Biochemist: This site on bacterial shikimate kinase mixes aromatic and aliphatic side chains with charged groups and exposed backbone. How does a small helical binder cover the greasy parts while satisfying the polar ones?

The target sequence is: MSGTRQFHNIALIGFMGTGKSSVGHIVADQLRFSFLDTDELIESRRGKSISAIFSEEGEPAFREYERDLVLELASRNKTVISTGGGLGANTANVASLKEYSFVVCLWASPEKIWDRVRSQTHRPLLREADPLGKIRQLLAAREPFYKEADVLLNTEVRCLKEVAQQVLHQFQLAKTLYR

The starting 70-residue minibinder is: SPSPWLRFLLRKRRNHRAVLRMFQRQLAQGGLSGATKRSLRYKIKLEKQPIALLTGYIAKKEAQEAAAAQ

This is the structural model for those sequences.
């Protein structure tokens, strides 16, 4: 552990509705780190929405953009990286993020995720016959990838500032334990 | 035997418990400033939060895995 400097960024992974981007902004502000969102960066670079990328180029193209970005981010320092929900559901991506980031999985129960997302009429989940059941299936499928995170933090009962304080605490502790 | 996911949850809780014990031992030392005591109490609070949440989630997963084994 002595002499390692592998934790020069923070990466937030986890399912939609867990607050990655909001928590990420607060953490970045408090650390004076840069903030980036992988989905927003891909959309900016491609000049179109993720939905348009899926329909016009296909999902494999989008996953390739995610992989390329994860590899590119190895050169970043002092950055909080908020990842798209599917990016963290890939073993190679999480392994690459861990090479240069402290990886935090933000978690909430399927019920809480549904409570947070169901007010958004544009969500594809609103078209499912059993949206909560679909969230349970997706979470179960993603758990094997989330186990590669350095820590798992719950976002259900705490405000965004308290979750951000937990992220900061775990990041600082990890730098001490891994030095 | 527990699944890889359940083993991960158990490991994370064990790690938080070890850190909690470390801060509690530090707080029990004599000669600490008021500011240091307040900082340690806050860190203890922060470590207890994931322990409580992981304990609930571990119990749920243990029940699920026990039911699946029957």
């Amino acid at each position: 552990m002595s002499g390692t400097r592998q934790f020069h960024n923070i990466a937030l992974i986890g399912f939609m509705g867990t607050g990655k981007s909001s928590v990420g902004h607060i953490v970045a502000d408090q650390l004076r780190f840069s903030f980036l969102d992988t989905d927003e960066l891909i959309e900016s670079r491609r000049g179109k929405s993720i939905s348009a990328i899926f329909s016009e180029e296909g999902e494999p193209a989008f996953r390739e953009y995610e992989r390329d970005l994860v590899l590119e981010l190895a050169s970043r320092n002092k950055t909080v990286i908020s990842t798209g929900g599917g990016l963290g559901a890939n073993t190679a991506n999480v392994a690459s993020l861990k090479e240069y980031s402290f990886v935090v999985c933000l978690w909430a129960s399927p019920e809480k995720i549904w409570d947070r997302v169901r007010s958004q009429t544009h969500r594809p989940l609103l078209r499912e016959a059993d949206p909560l059941g679909k969230i349970r299936q997706l979470l179960a499928a993603r758990e094997p990838f989330y186990k590669e995170a350095d820590v798992l933090l719950n976002t259900e009962v705490r405000c965004l500032k308290e979750v951000a304080q937990q992220v900061l605490h775990q990041f600082q502790l990890a730098k001490t334990l891994y030095r | 035997s527990p699944s890889p996911w359940l083993r991960f949850l158990l490991r994370k809780r064990r790690n938080h418990r070890a850190v909690l014990r470390m801060f509690q031992r530090q707080l029990a030392q004599g000669g600490l400033s008021g500011a240091t005591k307040r900082s340690l109490r806050y860190k203890i609070k922060l470590e207890k939060q994931p322990i409580a949440l992981l304990t609930g989630y571990i119990a749920k997963k243990e029940a699920q895995e026990a039911a699946a084994a029957q």

Structural biologist: We can compare replacements, judging each design against the parent, meaning the best design so far. All structures and binding outcomes here are predictions, with no affinity measurements behind them. Residues numbered above 100 are the target's, and the others we discuss are the binder's.

Biochemist: Would Y42Q help or hurt the interaction?

Structural biologist: It is predicted to hurt badly. Tyr42, on the binder's second helix, only grazes the target's Gln165, yet with glutamine there the binder cannot be placed reliably. That slight contact doesn't explain so large a loss.

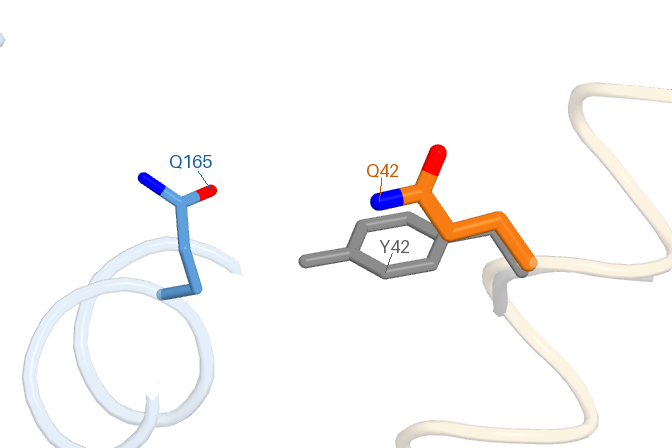
Y42Q laid onto the parent's pose near Gln165, with the old side chain gray, the new one orange and the target blue. The close-ups each come from a single predicted structure, whose polar contacts are dashed; the text follows the consensus of the predictions, so the two can differ.

Biochemist: Would K61R bind better or worse than the parent?

Structural biologist: Far better, by prediction, so it becomes the parent. Both lysine and arginine at this second-helix position form a salt bridge with Glu143. Elsewhere, binder Pro4 gains packing on Lys147, Lys60 pairs with Glu111, and Trp5 picks up Trp107 while losing its hydrogen bond to Glu143. Arginine's broad guanidinium group may hold the bridge in a geometry that seats this whole end better.

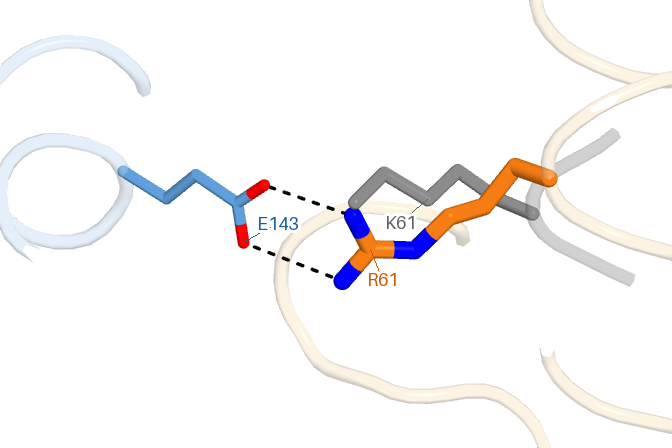
K61R beside the target's Glu143.

Biochemist: Before I put W5M on the order sheet, does it hurt binding?

Structural biologist: Yes, predicted binding suffers greatly. Trp5, on the first helix, lies against Trp107, Glu143, Tyr146, Lys147 and Leu152. Methionine gives no dependable complex, probably because a slim, flexible chain cannot cover what the indole does.

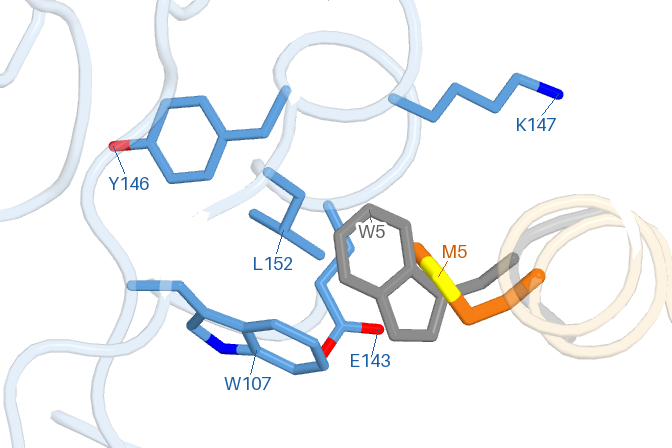
W5M among the target's Trp107, Glu143, Tyr146, Lys147 and Leu152.

Biochemist: Does K12W leave binding unchanged?

Structural biologist: No, computed binding falls sharply. Lys12, on the first helix, donates a hydrogen bond to the backbone of Asp150. Tryptophan rests against Asp150 and Val151 without that bond, and binder Gln49 loses its packing on Arg158. Bulk seems a poor substitute for a polar partner here.

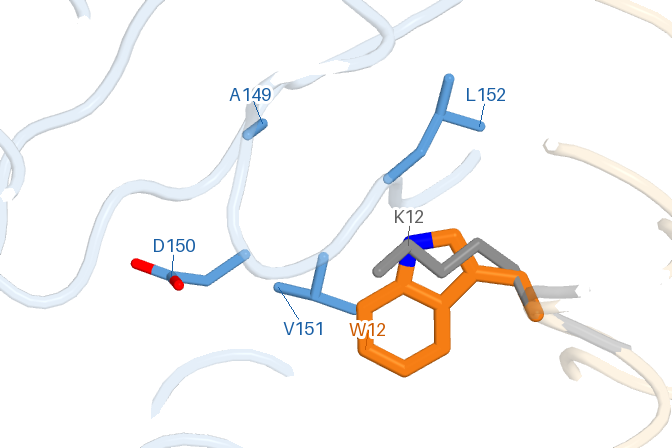
K12W beside target residues Ala149 to Leu152.

Biochemist: Would F23V help or hurt?

Structural biologist: Hurt, and severely, in the model. Phe23, on the first helix, leans on His169, while the valine design has no trustworthy placement. Valine may be too short to reach, and its beta branching is also less suited to a helix.

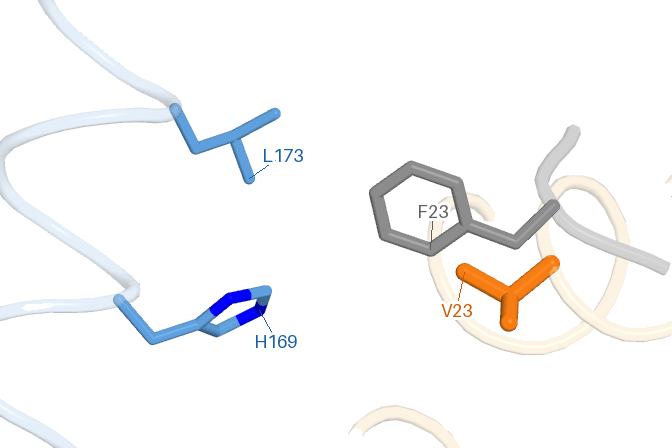
F23V near the target's His169 and Leu173.

Biochemist: Is Y57F better or worse than the parent?

Structural biologist: It is predicted to be far worse. Tyr57, on the second helix, sits against Trp107 and hydrogen-bonds to Asn154 and Glu156. Phenylalanine touches Trp107 and Asn154 but can make neither bond, which suggests the hydroxyl matters.

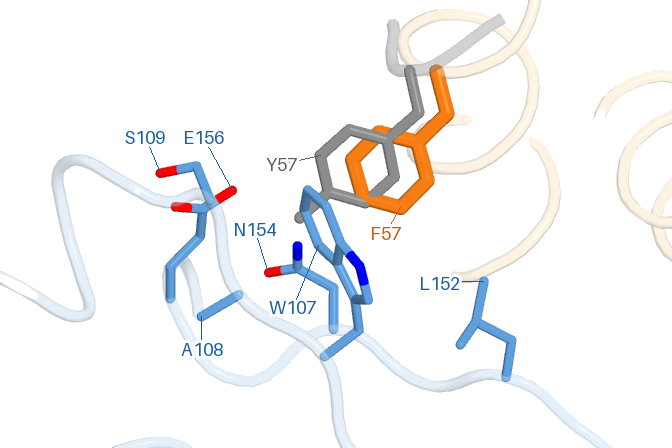
Y57F with target residues including Trp107, Asn154 and Glu156.

Biochemist: If I order K12Q, am I hurting binding?

Structural biologist: No, it is actually expected to help, and it joins K61R in the parent. Gln12 keeps the bond to the Asp150 backbone, adds one to the Leu152 backbone, and nestles against Val151 and Leu152. An amide can both donate and accept hydrogen bonds, which plausibly suits this exposed backbone better than lysine, a donor only.

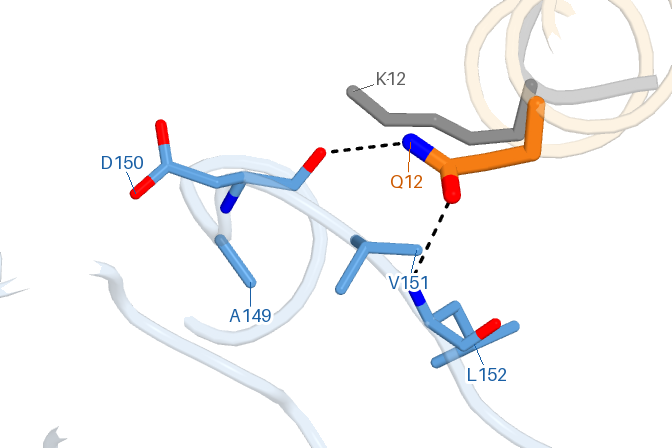
K12Q alongside the target's Asp150, Val151 and Leu152.

Biochemist: Do Q12M, K43T and E47R together leave binding unchanged?

Structural biologist: No, modelled binding drops steeply, and the binder sits differently. Met12 touches Trp107 and Leu152 but lacks the backbone bonds. On the second helix, the parent's Lys43 rests on His169 while Glu47 hydrogen-bonds to His169 and Gln170. Thr43 now takes those bonds, and Arg47 merely brushes Gln170 and the stretch from Val151 to Leu153. No single replacement can be blamed.

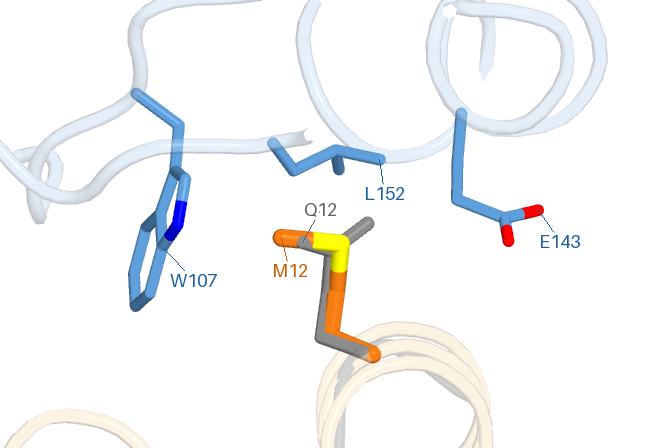
Q12M near the target's Trp107, Glu143 and Leu152, with the parent laid onto the new pose.

Biochemist: Would F8Q, L9F and Q49E help or hurt as a set?

Structural biologist: They are predicted to hurt a great deal. On the parent's first helix, Phe8 covers Lys147 and Leu152, and Leu9 just reaches Leu152. On the second, Gln49 hydrogen-bonds to Gln166. The new design has no reliable docking arrangement. Losing the Phe8 ring is a plausible cause, but the three effects cannot be separated.

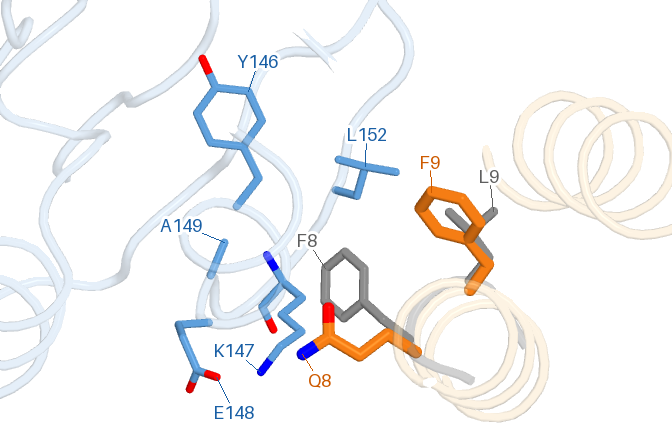
F8Q and L9F laid onto the parent's pose near the target's Tyr146, Lys147 and Leu152.

Biochemist: Would a design with F23L, K43L and L46F bind better or worse?

Structural biologist: Much worse, according to the prediction. Leu23 loses the contact with His169, while Leu43 touches that histidine as lysine does. Phe46, on the second helix, retains leucine's His169 contact and backbone hydrogen bond to Gln166, and adds packing on Gln165 and Gln166. The loss at position 23 echoes F23V, though it isn't isolated here.

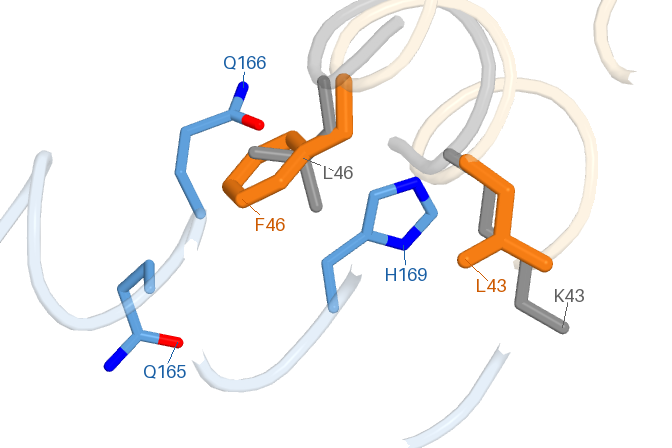
L46F and K43L beside the target's Gln165, Gln166 and His169.

Biochemist: Before F8E, Q12V and H16E go on the order sheet, does that combination hurt?

Structural biologist: Yes, expected binding suffers heavily, and no convincing complex emerges. These first-helix replacements remove the Phe8 ring from Lys147 and Leu152, the Gln12 amide from the target backbone, and His16 from its faint contact with Val151 and Gln170. New carboxylates might also be unwelcome near Asp150, but each replacement's share is unknown.

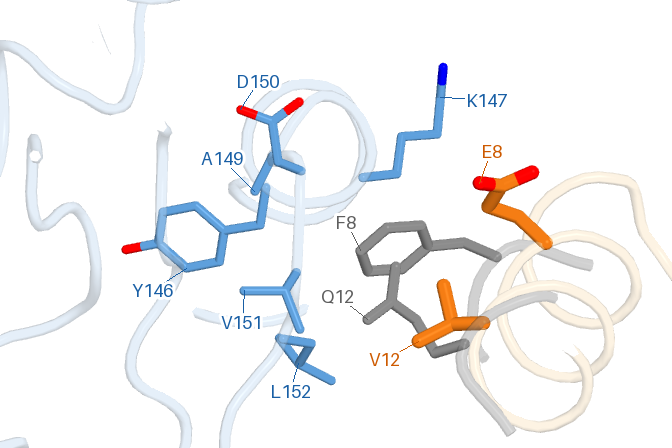
F8E and Q12V laid onto the parent's pose near the target's Lys147, Asp150, Val151 and Leu152.

Biochemist: Does binding stay the same with W5R?

Structural biologist: No, it is predicted to fall a long way. The indole's packing against Trp107, Tyr146 and their neighbors is gone, and the binder's position becomes uncertain. Arginine could in principle pair with Glu143, but taken with methionine, the result suggests this patch prefers a broad ring.

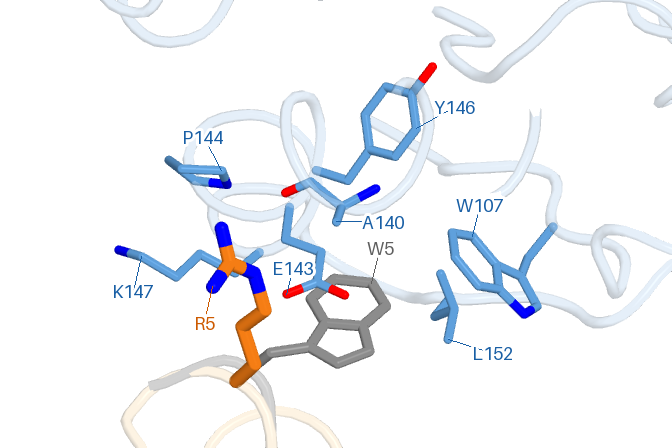
W5R laid onto the parent's pose among target residues including Trp107, Glu143 and Tyr146.

Biochemist: Does Y57I help or hurt?

Structural biologist: It hurts greatly in the model. Isoleucine touches Trp107, as tyrosine does. In this parent Tyr57 shows no hydrogen bonds, so the contacts alone don't explain the drop. Since phenylalanine also fares poorly, I infer that a ring with a hydroxyl tip fits best.

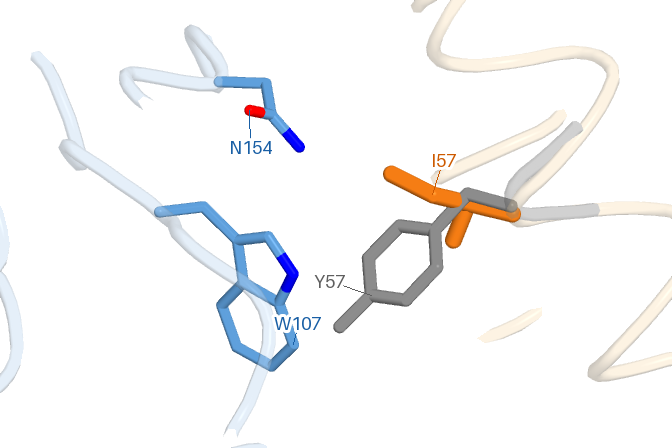
Y57I beside the target's Trp107 and Asn154.

Biochemist: Would V19A, Q49E and L53D together bind better or worse than the parent?

Structural biologist: Better, as computed, and all three carry forward. Glu49 keeps the hydrogen bond to Gln166 and adds packing and a salt bridge with Arg158. A helical turn away, Leu53 lies against Asn154 and Val157, whereas Asp53 gives up Val157, hydrogen-bonds to Asn154 and also pairs with Arg158. On the first helix, Ala19 retains little of valine's contact with Leu173, which binder Phe23 now reaches. Charge pairing is a likely reason for the gain, though no replacement is tested alone, and Q49E also appears in a design that fares badly.

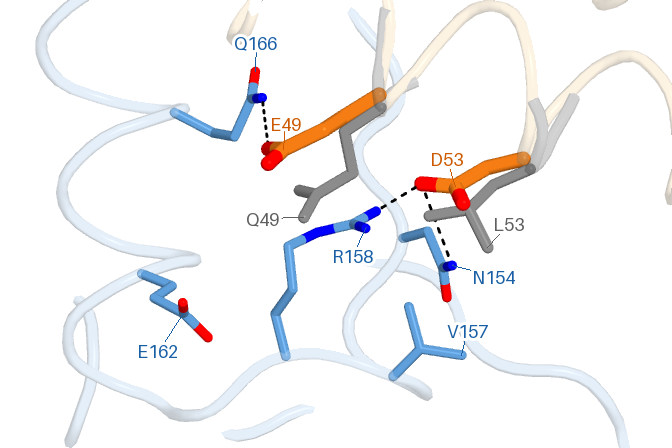
L53D and Q49E with target residues including Asn154, Arg158 and Gln166.

Biochemist: Before I order Q12Y, does it hurt binding?

Structural biologist: Yes, predicted binding suffers. Tyr12 hydrogen-bonds to the backbone of Ala149, Asp150 and Val151 and lies against Asp150, Val151 and Leu152, but it loses glutamine's bond to the Leu152 backbone. That particular bond, or the amide's compact fit, may matter more than added contact.

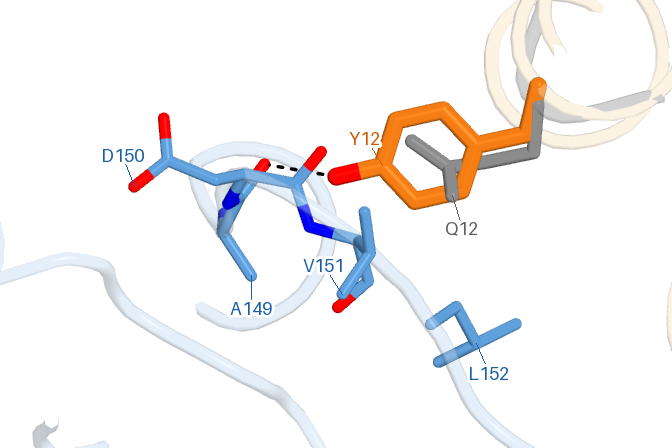
Q12Y beside target residues Ala149 to Leu152.

Biochemist: Which design ranks highest overall?

Structural biologist: The one carrying K12Q, V19A, Q49E, L53D and K61R. It has a confidently modelled interface and is predicted to bind far better than the start.

Its sequence is: SPSPWLRFLLRQRRNHRAALRMFQRQLAQGGLSGATKRSLRYKIKLEKEPIADLTGYIAKREAQEAAAAQ

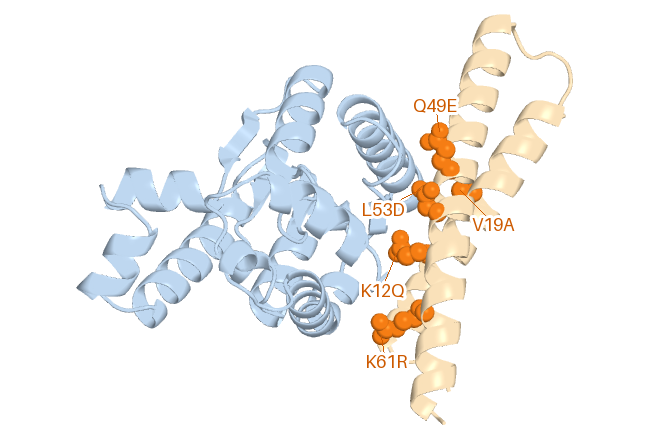
The whole final complex, with the target pale blue, the binder pale orange and side chains that differ from the start as orange spheres.

Biochemist: So what does this target want from a binder?

Structural biologist: On the first helix, the predictions favor aromatic rings at both ends of the interface: Trp5, probably aided by Phe8, over Tyr146, Lys147 and Leu152, and Phe23 against His169 and Leu173. Between them, they favor the Gln12 amide for the backbone of Asp150 and Leu152.

On the second helix, they favor Tyr57 beside Trp107, Arg61 opposite Glu143 and, as a set with Ala19, acidic side chains at 49 and 53 around Arg158. Lys43, Leu46 and Glu47 stay gathered around His169, although their individual worth is untested.

They argue against shrinking the aromatic residues, removing the Tyr57 hydroxyl or putting a bulky ring at position 12. They also favor keeping Tyr42, even though it makes so little contact with the target.